Designing a minibinder against a Pectobacterium HEAT repeat protein

Our target was a HEAT repeat domain-containing protein from Pectobacterium.

Here is the target sequence: MKNNKEIMEKFDSLCYDEKIEFLADFQENLDLDIANFLMEVSLNRRNDDELRIEAIKVIGLYKGQYDDREIKGKLFSIVFSEDEDDEVKVYVLNTLSFLDLDGKDIELAKKIINSNEYILVREAAFSLVSNNKNIPEARDVLFSLKDDEVFGKSAQRELN

And here is the starting minibinder: KLPPRKAVDIKFAIKFELPPRPEDFDSEIKEITFGDYTLTFLDVDEENDTVRVKVTDEDGDSETFILTIIEYDGRNYFAAIEN

In silico complex, binder last:
């Protein structure tokens, strides 16, 4: 029987490649303590982007097994960081799309869509909005984009 | 059909592992590889700016995806993905 402390200690003892494999094959229960641990792996810029991305993927794939309210805020903080790599930002936005989003989260995604971010980061935020059309704010964002030079055609398709 | 974890990983990876430039996808290119996967171009829907592709893993399992093409600053990008 493994407990959270045992899982965290095992992870910390692994070499880089073993850490990647552990996260790629992750089979432990993921509660809020483990989710916060993986969130700290993702926030730590001393970790290589590959490892950070694997931790972010686990957070998304195990949605619903932990309370994601604070985790969502930390994930968005990565996207709003000026010195973060574009690839990491895209994976964070894709992961956020799996979580339990509300209108406040959609407003943050709208800011990213309308920002000066790399086009694929902006597109990942657009996809997040279009995948959550059940939220009224998401439909409002799509409507606001219907004449947009970049996203207008896609927004019109999603509204039909 | 691909295992669910692989299908999710492919949706995340396509944006950064495929060439982002349209010059790499002329009418004569039918297939490309990335990692241990083969991506086969099936057809283009010019009216909707989408491309239907098949991704095959090293075990021969495959799944079809729809890629949206977005034009930005004179370049085309593969964007939103559905299956």
């Amino acid at each position: 029987m493994k407990n959270n402390k045992e899982i965290m200690e095992k992870f910390d003892s692994l070499c880089y490649d073993e850490k990647i494999e552990f996260l790629a094959d992750f089979q432990e229960n993921l509660d809020l303590d483990i989710a916060n641990f993986l969130m700290e792996v993702s926030l730590n810029r001393r970790n290589d982007d590959e490892l950070r991305i694997e931790a972010i993927k686990v957070i998304g794939l195990y949605k619903g097994q932990y309370d994601d309210r604070e985790i969502k805020g930390k994930l968005f903080s990565i996207v709003f960081s000026e010195d973060e790599d574009d690839e990491v930002k895209v994976y964070v936005l894709n992961t956020l799309s799996f979580l339990d989003l509300d209108g406040k989260d959609i407003e943050l995604a709208k800011k990213i869509i309308n920002s000066n971010e790399y086009i694929l980061v902006r597109e990942a935020a657009f996809s997040l909005v279009s995948n959550n059309k059940n939220i009224p704010e998401a439909r409002d964002v799509l409507f606001s984009l219907k004449d947009d030079e970049v996203f207008g055609k896609s927004a019109q398709r999603e509204l039909n | 059909k691909l295992p669910p974890r692989k299908a999710v990983d492919i949706k995340f990876a396509i944006k950064f592992e495929l060439p982002p430039r349209p010059e790499d996808f002329d009418s004569e290119i039918k297939e490309i590889t990335f990692g241990d996967y083969t991506l086969t171009f099936l057809d283009v829907d010019e009216e909707n700016d989408t491309v239907r592709v098949k991704v095959t893993d090293e075990d021969g399992d495959s799944e079809t995806f729809i890629l949206t093409i977005i034009e930005y600053d004179g370049r085309n990008y593969f964007a939103a993905i559905e299956n």

All the structures and binding effects were computed rather than measured, so they could be mistaken.

The first round paired two binder mutations, D49M and I70P. With both made, binding was predicted to be far poorer. In the parent sequence, D49 on strand 3 formed a salt bridge with the target's K153, and I70 on strand 4 rested against the target's E123. The mutant could not be placed reliably on the target. Methionine removes a charge and proline tends to disrupt a strand, so either could have been responsible.

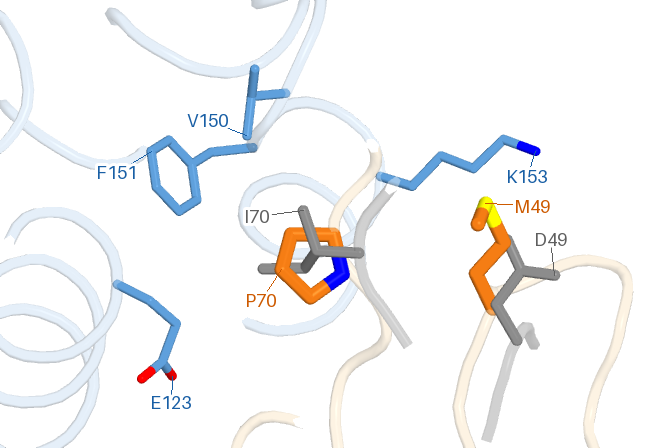
Binder mutations D49M and I70P, with old side chains in gray, new ones in orange, and target residues E123, V150, F151 and K153 in blue. Throughout, dashed lines are the polar contacts of just the one model drawn; some don't hold up in repeat predictions, and the text doesn't count them.

Round two tried Y77V, on strand 5. As far as predicted binding went, it was detrimental. The tyrosine had lain against the target's I119 and L120, and with valine there was no dependable model of the complex. Perhaps valine was too short to cover that hydrophobic patch.

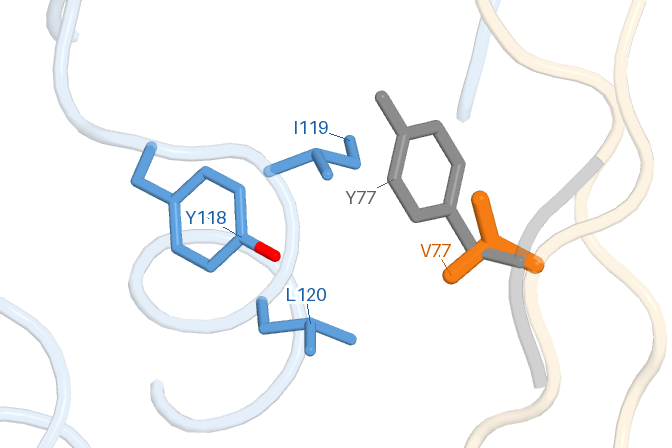
Binder mutation Y77V, with target residues Y118, I119 and L120.

Round three tried Y77R. Put simply, this binder was expected to stick far less tightly. Again its placement was uncertain, so we had no new contacts to inspect. Arginine has plenty of length, which suggested that the target's I119 and L120 also needed a broad, uncharged surface.

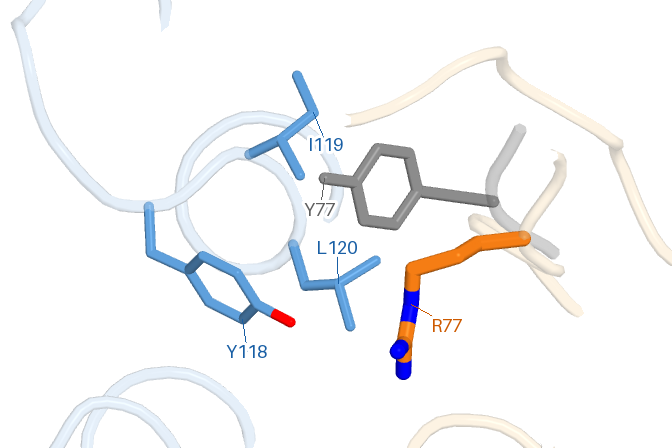
Binder mutation Y77R, with target residues Y118, I119 and L120.

Round four took us to helix 1. Following K11R, the binder was predicted to bind more strongly, and this became the parent sequence. Now, neither lysine nor arginine at this position kept any consistent contact with the target. The binder's K15 did gain a contact with the target's V90, so the effect may have been indirect, but the contacts offered no clear explanation.

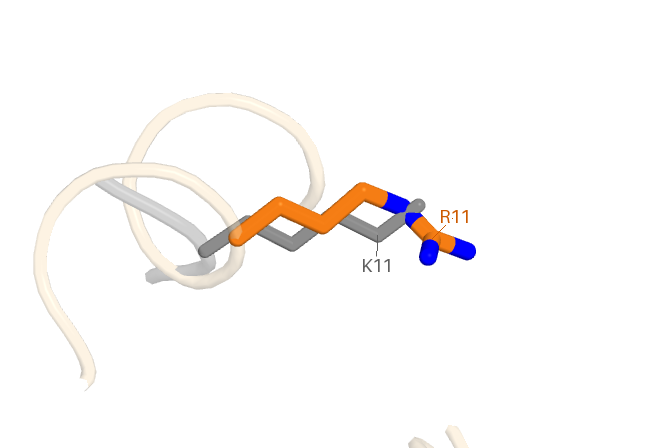
Binder mutation K11R, with no target residue near enough to be drawn.

In round five the change was Y72K, on strand 4. The computed outcome was a decline in binding. Tyrosine had touched the target's I119 and V150, whereas lysine kept only I119, and the binder's T50 also lost touch with the target's R157. The lost packing or the added positive charge might have been the cause.

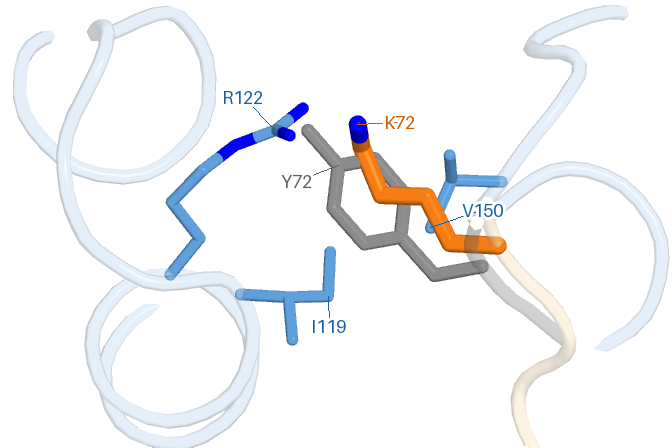
Binder mutation Y72K, with target residues I119, R122 and V150.

Round six stayed on strand 4 with T68Y. With that made, the prediction was for poorer binding. Threonine had hydrogen-bonded to the target's S154 and R157. Tyrosine bonded instead to the target's E123 and S127, while leaning on E123 and R157. So the larger residue found new partners, but they apparently did not make up for the bonds the small one had provided.

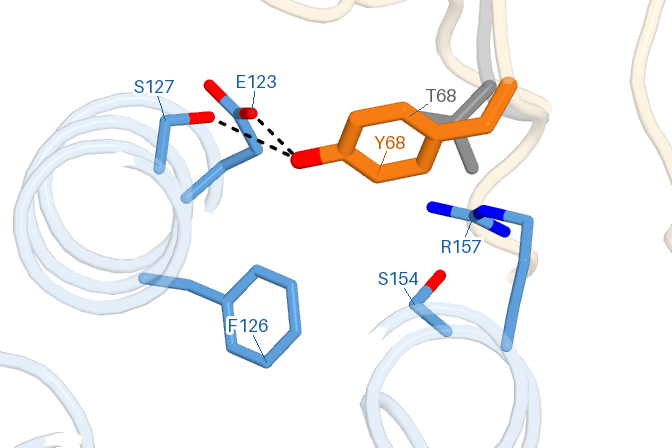
Binder mutation T68Y, with target residues E123, S127, S154 and R157.

Round seven brought K15F, in helix 1. For modelled binding, this was strongly detrimental. Lysine had been doing two jobs, lying along the target's V90 and L120 and forming a salt bridge with its E123. Phenylalanine only grazed the target's N94 and L120, and the contact between binder T50 and target R157 disappeared. The site seemed to suit a flexible carbon chain with a positive tip.

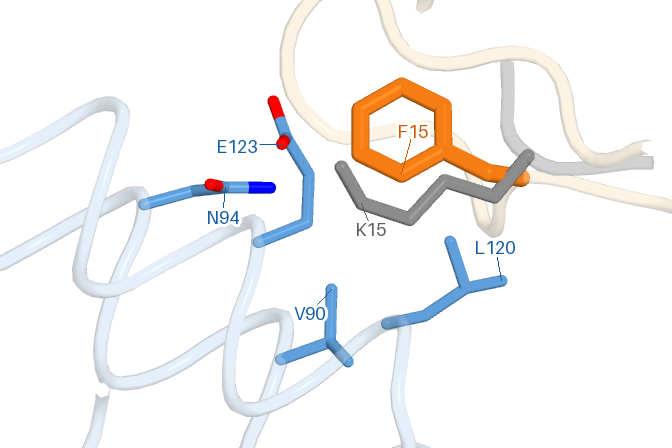
Binder mutation K15F, with target residues V90, N94, L120 and E123.

Round eight reversed a charge in helix 1 with D9K. In short, the binder was predicted to hold on much less tightly. Aspartate had formed a salt bridge with the target's K57, while lysine found no lasting partner, and the binder shifted. Its R5 lost a hydrogen bond to the backbone of target L23 and its contact with target L61, and its F12 came away from target N94. Replacing an attraction with a repulsion probably unsettled that stretch of helix.

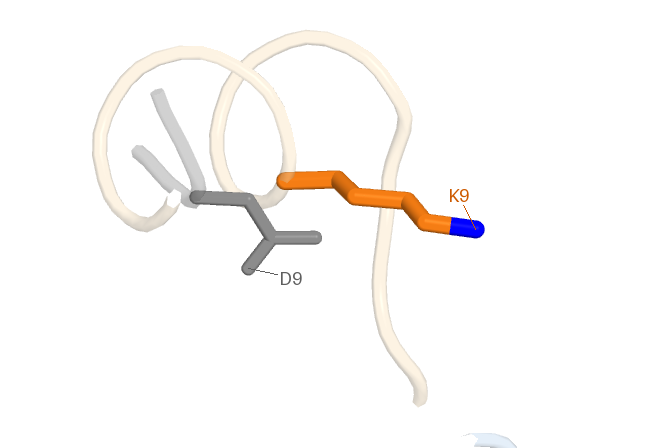
Binder mutation D9K, with the old binder overlaid on the new pose and no target residue near enough to be drawn.

Round nine combined A80M, on strand 5, with I81P, in the adjoining loop. After these mutations, computed binding was much weaker. A80 had made no regular contact, and methionine merely brushed the target's E123 and S127. Proline gave up the light touch that I81 had on the target's R157 and E158, and binder T50 lost its contact with R157 too. Proline may have distorted the end of the strand, but we could not separate the two mutations.

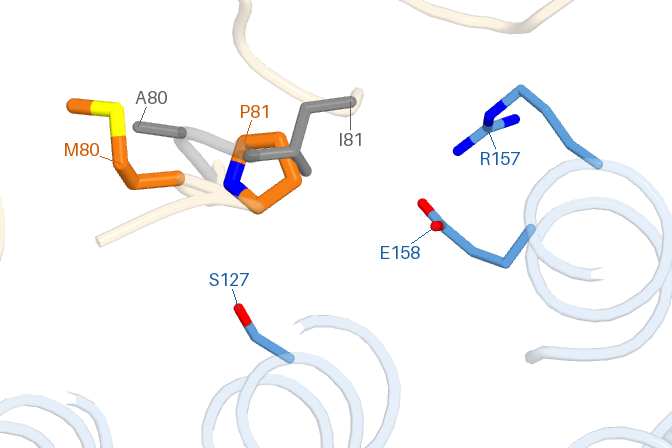
Binder mutations A80M and I81P, with target residues S127, R157 and E158.

In round ten, two changes were made to helix 1: F12Q and K15R. The predicted outcome was an improvement, and both joined K11R in the parent sequence. F12 had sat against the target's Y91, N94 and F98, with a hydrogen bond from its own backbone to N94. Glutamine instead bonded to the backbone of target E87 and rested on V90 and Y91. Arginine at 15 kept the contact with target V90 and the salt bridge to E123, though not the contact with L120.

Nearby, binder V8 gained contacts with target K57 and Y91, and binder D9 gained a hydrogen bond to that same tyrosine. The helix may have settled more snugly on this partly polar surface, though neither mutation could take the credit alone.

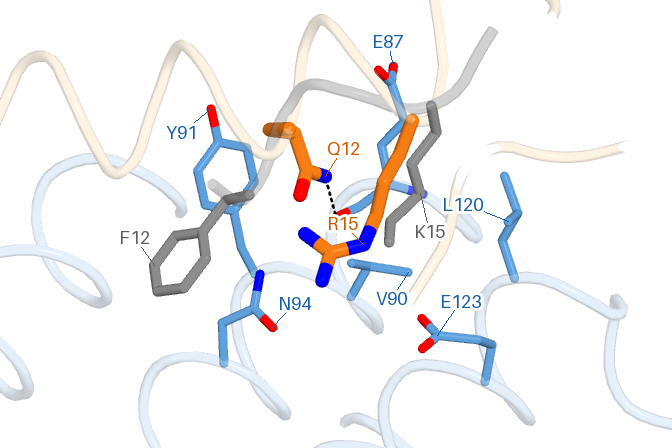
Binder mutations F12Q and K15R, with the old binder overlaid on the new pose, beside target residues E87, V90, Y91, N94, L120 and E123.

Round eleven tried R15L. With leucine there, binding was expected to be poorer. It touched the target's L120 but gave up arginine's contact with V90 and salt bridge to E123. New contacts from binder Q12 to target E87, and from binder Y77 to target Y118, did not appear to compensate. Recall that phenylalanine had also lost ground here, so the positive charge probably mattered.

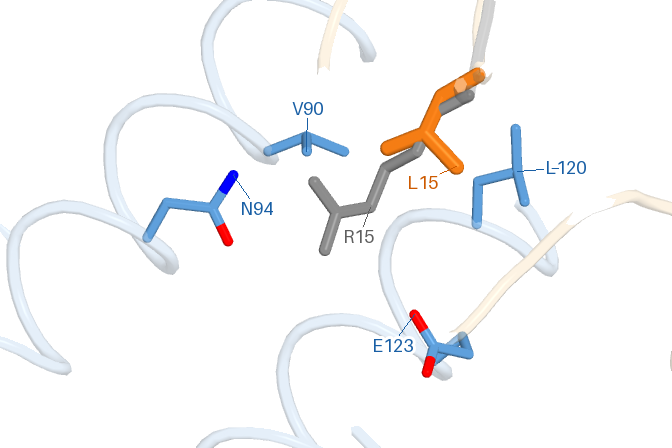
Binder mutation R15L, with target residues V90, N94, L120 and E123.

Round twelve introduced R5V, early in helix 1. In terms of predicted binding, it was detrimental. Arginine had hydrogen-bonded to the backbone of the target's L23 and A24 and pressed against A24 and L61. Valine retained only L61. Binder V8 and Q12 picked up contacts, while binder T68 lost its bond to target R157. Presumably the site needed arginine's reach and hydrogen bond donors, and valine's side chain offers neither.

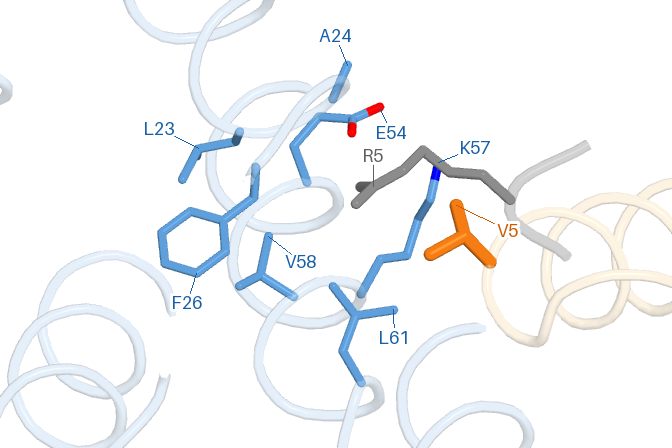
Binder mutation R5V, with target residues L23, A24, E54, K57 and L61.

Round thirteen was F16M, also in helix 1. Simply put, the modelled binder stuck less tightly. Phenylalanine had spread across the target's D86, E87, V90, Y118 and L120, whereas methionine just skimmed L120. Among other rearrangements, binder V8 traded target Y91 for L61, and binder R15 lost target V90. Both side chains are hydrophobic, so the broad, rigid shape of the ring was probably what counted.

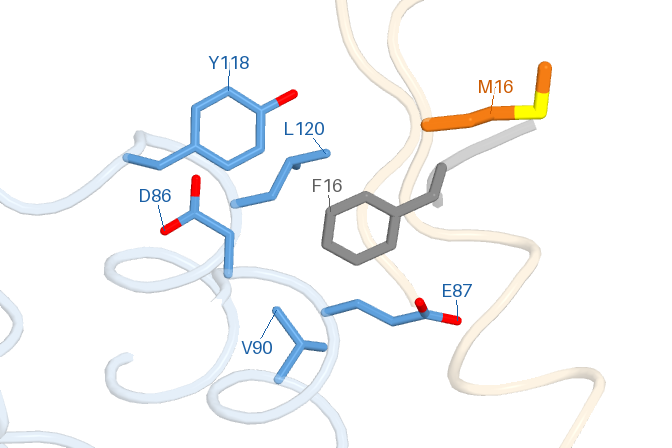
Binder mutation F16M, with target residues D86, E87, V90, Y118 and L120.

Round fourteen returned to strand 4. Following Y72D, the binder was predicted to bind more strongly, and the mutation entered the parent sequence. Aspartate kept the contact with target I119 and lost V150. Elsewhere, binder R15 gained contacts with target L120 and A124, and binder T68 gained a hydrogen bond to target S154.

Notice that lysine at 72 had also lost target V150, with the opposite outcome, so that loss could not explain both results. Charge was a plausible difference, since the target's R122 lay nearby, although no salt bridge to it was seen.

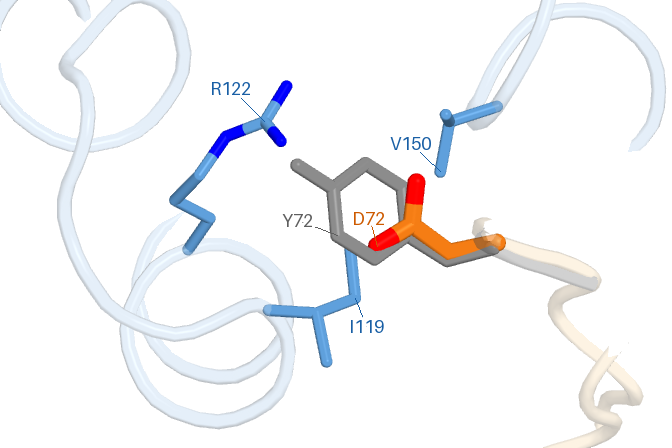
Binder mutation Y72D, with target residues I119, R122 and V150.

Round fifteen paired I70L, on strand 4, with Y77F, on strand 5. With both in place, binding was expected to be far poorer. Leucine kept isoleucine's contact with target F151 but exchanged I119 for E123 and V150. Phenylalanine touched target I119 and L120, just as tyrosine had. Binder T68 lost its bond to target S154, while binder R15 gained one to target N94. The altered branching, the missing hydroxyl or both could have mattered, conservative as these mutations looked.

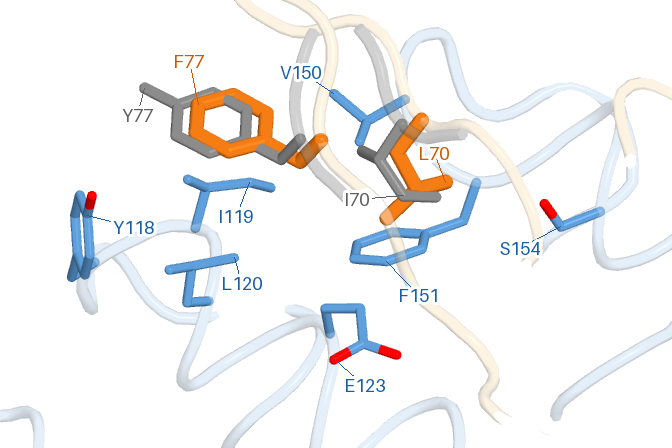
Binder mutations I70L and Y77F, with target residues I119, L120, E123, V150, F151 and S154.

Round sixteen tried V8L, in helix 1. With that made, predicted binding was much poorer. Valine had nestled against the target's K57 and Y91, and leucine kept K57 but swapped Y91 for N94 and F98. Binder Q12 and R15 gained hydrogen bonds to target N94, and R15 lost target L120. The extra bulk may have nudged the helix, though the contacts did not account for so large a drop.

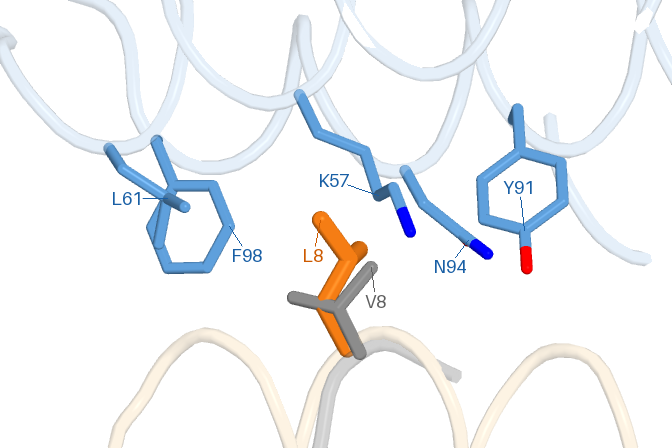
Binder mutation V8L, with target residues K57, L61, Y91, N94 and F98.

So the best design was the one from round fourteen, carrying K11R, F12Q, K15R and Y72D. It was predicted to bind far better than the starting design, and its interface was modelled with confidence.

Here is its sequence: KLPPRKAVDIRQAIRFELPPRPEDFDSEIKEITFGDYTLTFLDVDEENDTVRVKVTDEDGDSETFILTIIEDDGRNYFAAIEN

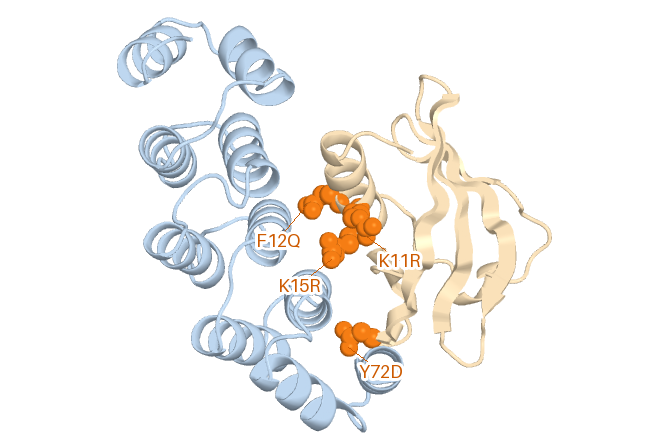
The whole final complex, with the target in pale blue, the binder in pale orange, and side chains that differ from the start as orange spheres.

What, then, did this target want from a binder? Along helix 1, the predictions favored matching charges: arginine at 5, reaching the target's E54 and the backbone of L23 and A24; aspartate at 9, facing target K57; and a long, positive side chain at 15, facing target E123. Around those, they favored a compact valine at 8 and an aromatic ring at 16. Glutamine at 12 was supported only together with arginine at 15, and arginine at 11 helped without a steady contact of its own.

On the strands, the predictions favored a small hydrogen-bonding threonine at 68 for the target's S154 and R157, aspartate over tyrosine or lysine at 72, and tyrosine at 77 covering the target's I119 and L120. They also supported keeping binder D49 opposite target K153, and binder I70 against target I119 and F151, although those positions were only ever changed alongside another.

And the things to avoid, by these predictions, were removing or reversing the helix's paired charges, enlarging the side chains at 8 or 68, giving up the rings at 16 or 77 and, more tentatively, putting proline in or beside the strands.